The target is a DinB family protein from Actinomycetes.

Target sequence: MDTDALRQAYEALLDAAATMAGQPTAPPPGEWDADEILAHLALVDAATLALGYAIAAGSLASYDNRVSQDCSTLRRTIDRAGGNAGLRDRIRRQGDALCTLAGHVLRPVELDTPVPTLLVSGDTVLVDQPVPMRDIVTGLATDHLPRHTAQLLALAA

Starting minibinder sequence: MTADEVLDFLDNGPSPEEIAEFIRRHPAYAPEIAEFYADGLTLGDDDEDDLEEFLRRLRNLRV

Co-folded model of the target and the binder:
């Protein structure tokens, strides 16, 4: 599939994240700080890559976004990466891998694989249905990455 | 194929294309290799307990 939008979305996110390096943030109560947003994105990238590799193997794959929102998991991810710079490096590597995988490694029939998908926000179920792998990747490029880029930039204001 | 051979493959820093090709040839290892990358594991900087658990799971896939 065409990955230009996905590459541009990663570039915009990483540029926004770089402007925040070394800056303290004070998020509203109950909201993520900048490092938690980056850790969440790193976990989403990792889960999306895992889907791509499972599909390439002909294995069953499913997506569940709940672990990528778990506060203790986010904090371990931040600590393992070493903060903003390490998180940006991980996201860059995972984003490049995903663009390669979706761009030409996965075949069209593999990209059309329906993935059982559970997306929750807090206690609200947003999606609980099969979603084609192609649409998971498109949603990352056109919705998920732009939304968290805007969220990061709002913290800097 | 042995767990040590899978570990040697991962230690070479394979590209996404090389990982997918390896997984297509060795589908029994696909879940563990996918989880390795999803957990953000690296062979140089990882927690030894996490790496030992990964190696134990690989060895149990030798069917």
């Amino acid at each position: 599939m065409d990955t230009d939008a996905l590459r541009q979305a990663y570039e915009a996110l990483l540029d926004a994240a770089a402007t925040m390096a070394g800056q303290p943030t004070a998020p509203p109560p109950g909201e993520w700080d900048a490092d938690e947003i980056l850790a969440h994105l790193a976990l989403v990238d990792a889960a999306t890559l895992a889907l791509g590799y499972a599909i390439a193997a002909g294995s069953l794959a499913s997506y569940d976004n709940r672990v990528s929102q778990d506060c203790s998991t986010l904090r371990r991810t931040i600590d393992r990466a070493g903060g903003n710079a390490g998180l940006r490096d991980r996201i860059r590597r995972q984003g490049d891998a995903l663009c390669t995988l979706a761009g030409h490694v996965l075949r069209p029939v593999e990209l059309d694989t329906p993935v059982p998908t559970l997306l929750v926000s807090g206690d609200t179920v947003l999606v609980d249905q099969p979603v084609p792998m192609r649409d998971i990747v498109t949603g990352l490029a056109t919705d998920h990455l732009p939304r968290h880029t805007a969220q990061l930039l709002a913290l800097a204001a | 194929m042995t767990a040590d051979e899978v570990l040697d493959f991962l230690d070479n820093g394979p590209s996404p294309e090389e990982i997918a090709e390896f997984i297509r040839r060795h589908p029994a290892y696909a879940p563990e290799i996918a989880e390795f990358y999803a957990d953000g594991l690296t062979l140089g900087d990882d927690d030894e307990d996490d790496l030992e658990e990964f190696l134990r799971r690989l060895r149990n896939l030798r069917v």

Every structure and outcome here is a computed prediction, with no experiment behind it.

The first variant changed the binder's third helix, with P to F at position 27 and A to M at position 38. Predicted binding was reduced. Neither it nor the starting binder could be placed reliably on the target, so no contacts explained the drop. The starting sequence remained the working design.

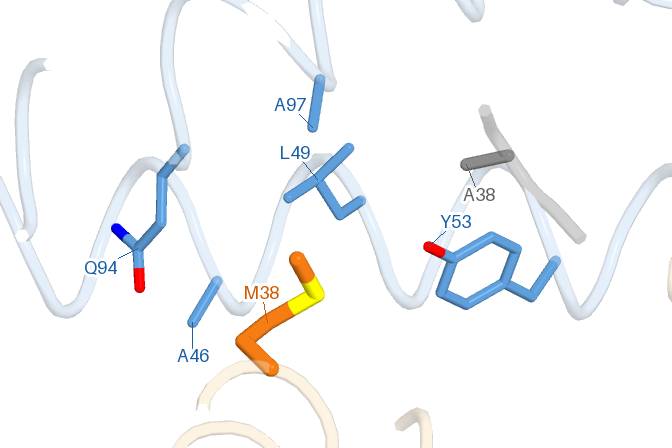
A to M at position 38 near target A46, L49 and Y53, with the old binder overlaid on the new pose (old side chain gray, new one orange, target residues blue). In every panel, a dashed line is a polar contact in that particular model; the discussion ignores those that don't recur across predictions.

R to Q at position 24, in the second helix, lowered predicted affinity. The substitution removed a positive charge, but with the binding mode still uncertain, its partner on the target could not be identified.

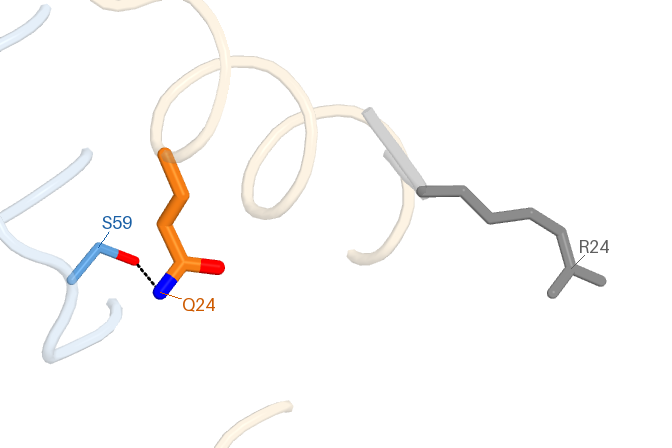
R to Q at position 24 beside target S59, with the old binder overlaid on the new pose.

D to E at position 50, in the fourth helix, left predicted binding essentially unchanged. The longer acid did nothing to settle the binder's placement and was not kept.

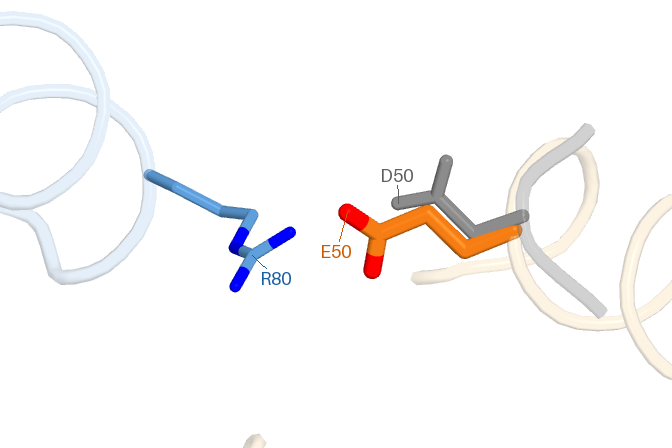
D to E at position 50 beside target R80, with the old binder overlaid on the new pose.

Pairing R to K at position 24 with D to G at position 50 was inferior by the score. Lysine preserves the charge, while glycine removes one and tends to loosen helices. Without a trustworthy pose, neither could be singled out.

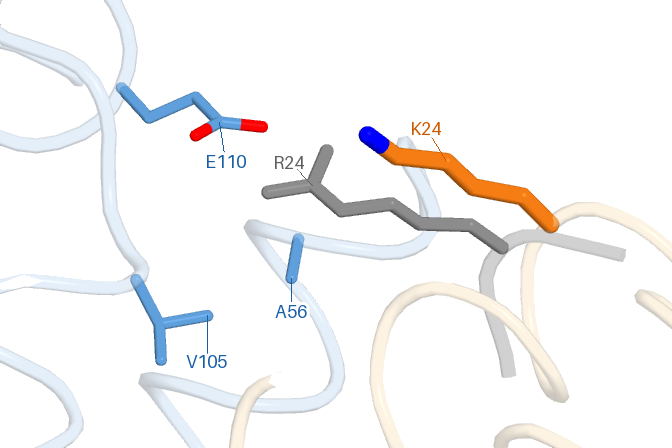
R to K at position 24 near target A56, V105 and E110.

With E to N at position 17 and G to E at position 40, the binder was predicted to bind more weakly. The loop may have needed the flexibility of G40, but there was still no dependable interface to support an explanation.

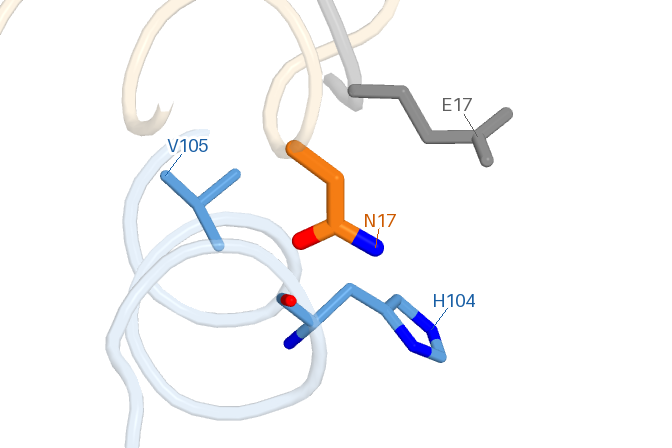
E to N at position 17 near target H104 and V105, with the old binder overlaid on the new pose.

Next came D to N at position 39 and D to P at position 46. Predicted binding improved, and this became the working design. The binder now took up a defined position, although neither N39 in its third helix nor P46 in the following loop touched the target consistently. The benefit was probably indirect: proline restricts a loop's motion, and losing two acids may have eased repulsion within a very acidic binder.

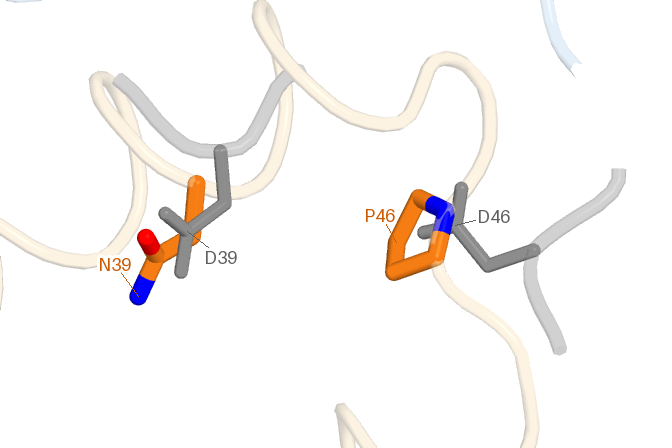
D to N at position 39 and D to P at position 46, with no target residue close enough to show.

P to R at position 31 with G to Q at position 44 made no real difference to predicted affinity, and both were left behind. These positions had no lasting contact with the target before or after. The binder did shift, bringing its A34 against target Y53, while its Y37 left that ring and its D47 lost a salt bridge to target R80.

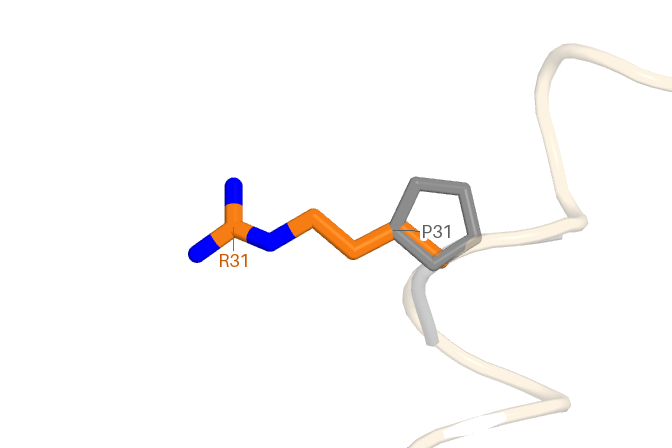
P to R at position 31, with the old binder overlaid on the new pose and no target residue nearby.

A variant with I to W at position 23 and Y to T at position 37 was about level by the score. Binder I23 had rested against target Y53 and A57, whereas the tryptophan met only Y53. Binder Y37 had touched Y53, and the threonine reached target L49 and A50 as well. Those gains may have been offset elsewhere: binder R24 lost its hydrogen bond to the backbone of target A56, binder A34 left target A50, and binder D47 lost its bridge to target R80. The working design stayed as it was.

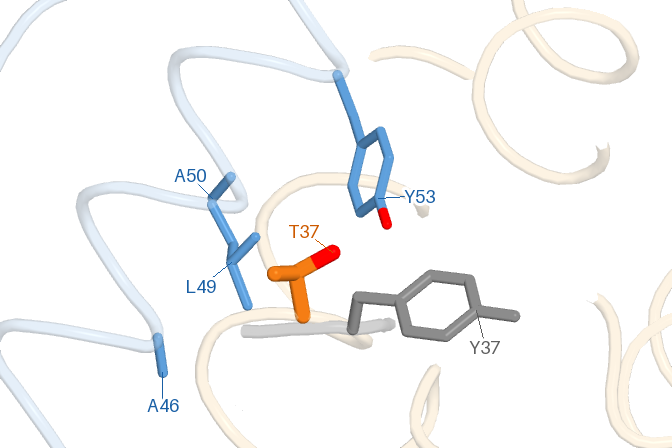
Y to T at position 37 among target A46, L49, A50 and Y53.

Combining R to Q at position 24 with D to Y at position 50 sharply reduced predicted binding. Binder R24 had hydrogen-bonded to the backbone of target A56 and V105 and paired with target E110, despite the positive charge of target R107 nearby. Binder D50 had formed a salt bridge with target R80. Neutral replacements could supply neither ion pair, which may be why the variant had no reliable pose.

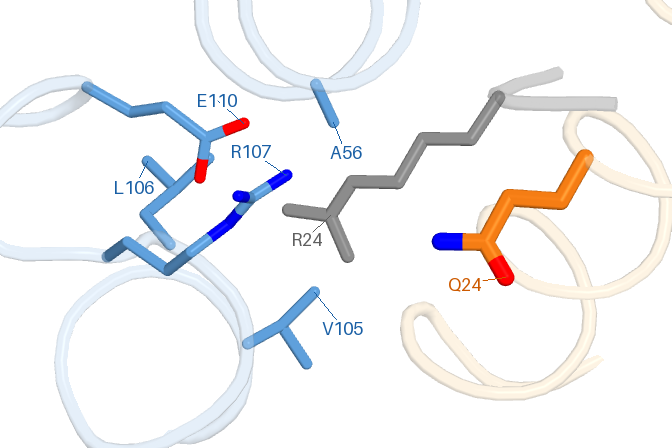
R to Q at position 24 near target A56, V105, R107 and E110.

I to V at position 23 raised predicted affinity and was carried forward. The isoleucine had touched target Y53 and A57, while valine, one carbon smaller, settled against target A56 and A57. Next door, binder R24 gave up its hydrogen bond to A56 and came to lie against target R107. A compact hydrophobic side chain seemed to fit this pair of alanines more comfortably.

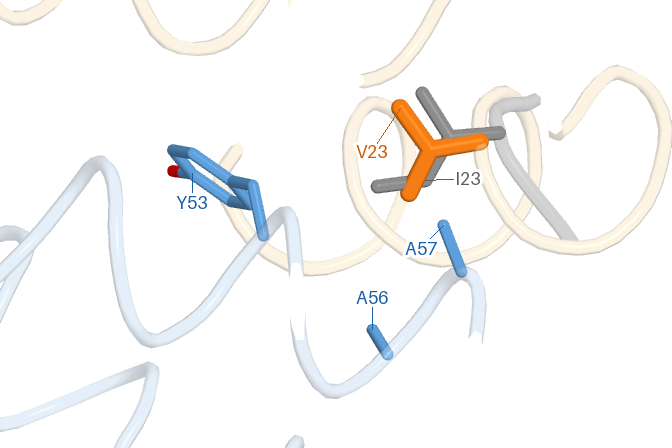
I to V at position 23 beside target Y53, A56 and A57.

The variant carrying E to S at position 17 and L to Y at position 43 was predicted to bind more tightly and became the working design. Binder E17 had hydrogen-bonded to target H104 and leaned on target V105, but serine only grazed V105. In the binder's loop, L43 had contacted target R93 and Q94, and tyrosine extended that reach to R90. Aromatic rings lie well against arginine side chains, making this a plausible source of the gain, though the two substitutions were not tested apart.

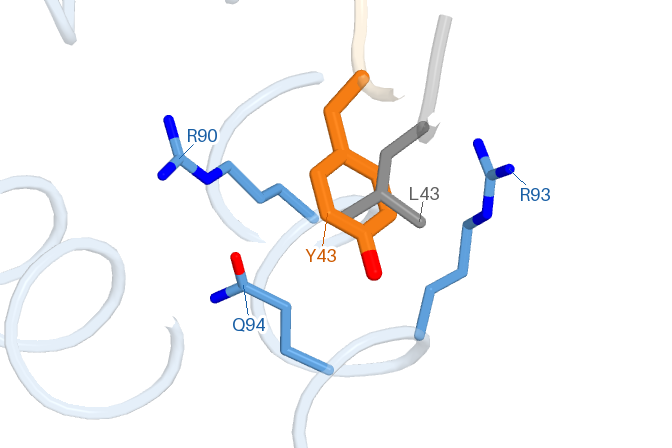
L to Y at position 43 beside target R90, R93 and Q94.

Y to A at position 37 was predicted to diminish binding. The binder's tyrosine had packed against target Y53, which alanine hardly reached. Binder A34 moved onto Y53, and binder A38 onto target A46 and A50, but these small contacts apparently could not replace the ring. The earlier threonine variant, which held level, had kept real contact from position 37.

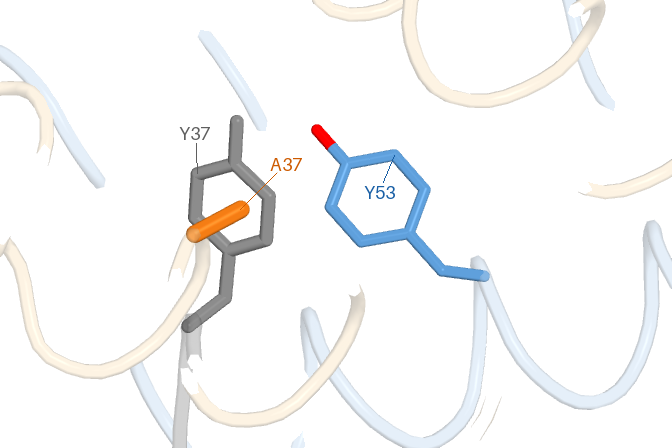
Y to A at position 37 beside target Y53.

D to E at position 50, tried on the current working design, left predicted affinity about the same. The aspartate's salt bridge to target R76 gave way to one between glutamate and target R80. It looked like an even trade of arginines, and the binder kept D50.

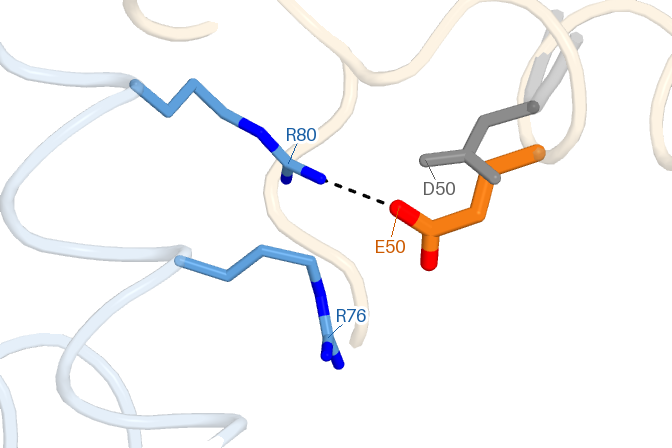
D to E at position 50 near target R76 and R80.

Predicted affinity fell with Y to A at position 43. The tyrosine had spanned target R90, R93 and Q94, while alanine held on to none of them. Binder D50 also lost its bridge to target R76, and added contact between binder V23 and target A56 did not compensate. As a lone substitution, this pointed directly to the value of the tyrosine.

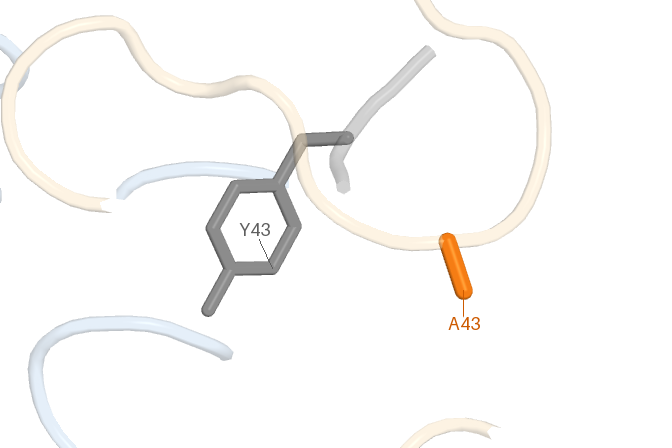
Y to A at position 43, with the old binder overlaid on the new pose and no target residue nearby.

Y to A at position 43 together with D to E at position 50 was also inferior by the score. This time the alanine touched target R90, and the glutamate bridged to both target R76 and R80. The extra ion pair did not appear to make up for the packing lost at target R93 and Q94.

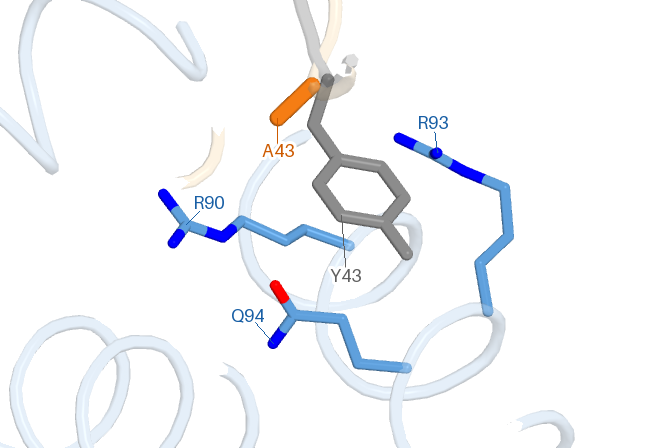
Y to A at position 43 near target R90, R93 and Q94.

With A to Y at position 38 and Y to M at position 43, predicted affinity was much lower. Binder A38 had only skimmed the surface, whereas the new tyrosine pressed against target L43, A46, A47 and V67 and made a backbone hydrogen bond with target R90. The methionine retained target R90 and R93 but lost Q94. A bulky ring at 38 may have fitted awkwardly, or the ring at 43 may have been missed, but the contacts did not account for so large a drop.

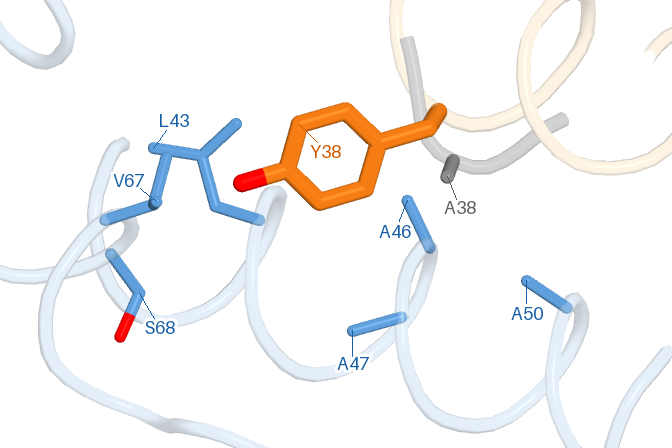
A to Y at position 38 among target L43, A46, A47 and V67.

A to R at position 38 with D to T at position 47 greatly improved predicted binding, and both entered the working design. The arginine lay against target A47 and A50, which alanine had only brushed. Position 47 made just glancing contact with target R80 either way. Elsewhere, binder P16 gained contact with target L101 and binder D45 with target R80, while binder Y43 left target R90 and binder D50 lost its bridge to target R76.

Arginine's long, flexible stem may suit this flat alanine patch, and both substitutions reduced the binder's negative charge. Since they arrived together, their contributions could not be separated.

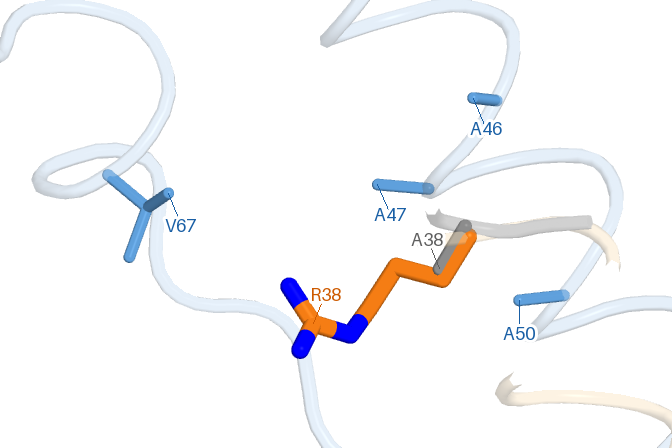
A to R at position 38 near target A46, A47, A50 and V67.

A variant with A to L at position 20 and R to D at position 24 was predicted to bind far more weakly, and it could no longer be placed with confidence. Binder A20 had sat just within reach of target Y53, A56 and V105, where leucine may have been too large. Binder R24 had bonded to the backbone of target V105 and paired with target E110. An aspartate side chain cannot donate that hydrogen bond and would be expected to repel E110.

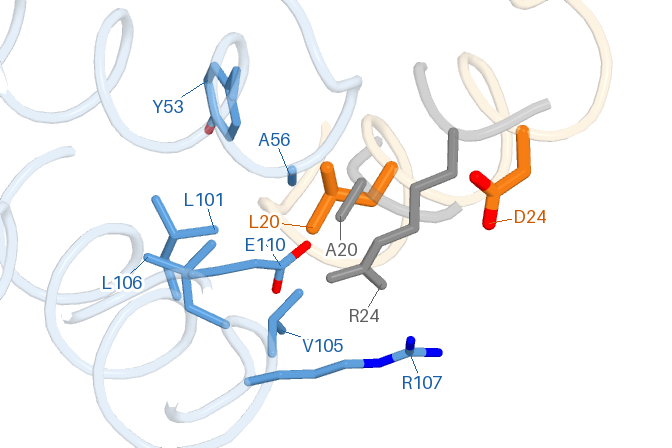
R to D at position 24 and A to L at position 20 near target Y53, A56, V105, R107 and E110.

I to V at position 33 with Y to A at position 43 greatly reduced predicted binding. Neither residue at 33 engaged the target steadily. Binder Y43 had lain against target R93 and Q94, with a backbone hydrogen bond to R93, while alanine touched only target R90. Binder D45 also came away from target R80. Losing the tyrosine probably contributed, as it had on its own, and the smaller valine may have loosened the binder's internal packing.

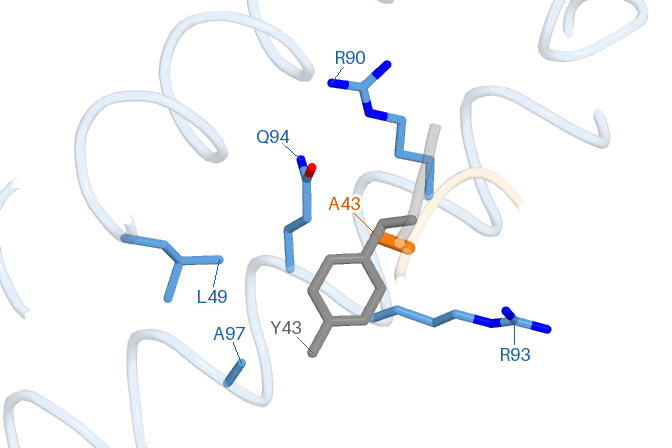
Y to A at position 43 near target R90, R93, Q94 and A97.

The best design overall was far superior to the start by the score and had a confidently predicted interface. It carried E to S at position 17, I to V at 23, A to R at 38, D to N at 39, L to Y at 43, D to P at 46 and D to T at 47.

Final sequence: MTADEVLDFLDNGPSPSEIAEFVRRHPAYAPEIAEFYRNGLTYGDPTEDDLEEFLRRLRNLRV

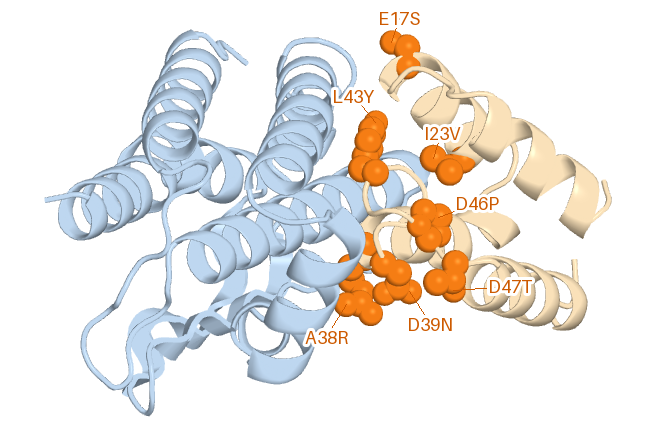
The whole final complex, with the target pale blue, the binder pale orange and side chains that differ from the start as orange spheres.

Against this target, the predictions favor a binder that covers the alanine-rich surface around target Y53 with well-fitted side chains. Binder I19 and Y37 met Y53 itself, compact V23 sat on target A57, and binder A34 and the long R38 covered target A50, with R38 also reaching A47. Binder P16 extended the packing to target A97, T100 and L101.

Around that center, they favor arginine at binder position 24, to reach target E110 and the backbone of V105, and tyrosine at 43, to lie against target R93 and Q94. Either acid serves at position 50, which joined binder D45 in contacting target R80. The binder's N39 and P46 are worth keeping as a pair, although neither made steady contact.

The clearest things to avoid are giving up arginine at 24 and trimming the tyrosines at 37 or 43 to alanine. Leucine at 20, tyrosine at 38 and a neutral residue at 50 are also suspect, though each was seen only alongside another substitution. Extra contacts alone did not guarantee higher predicted affinity.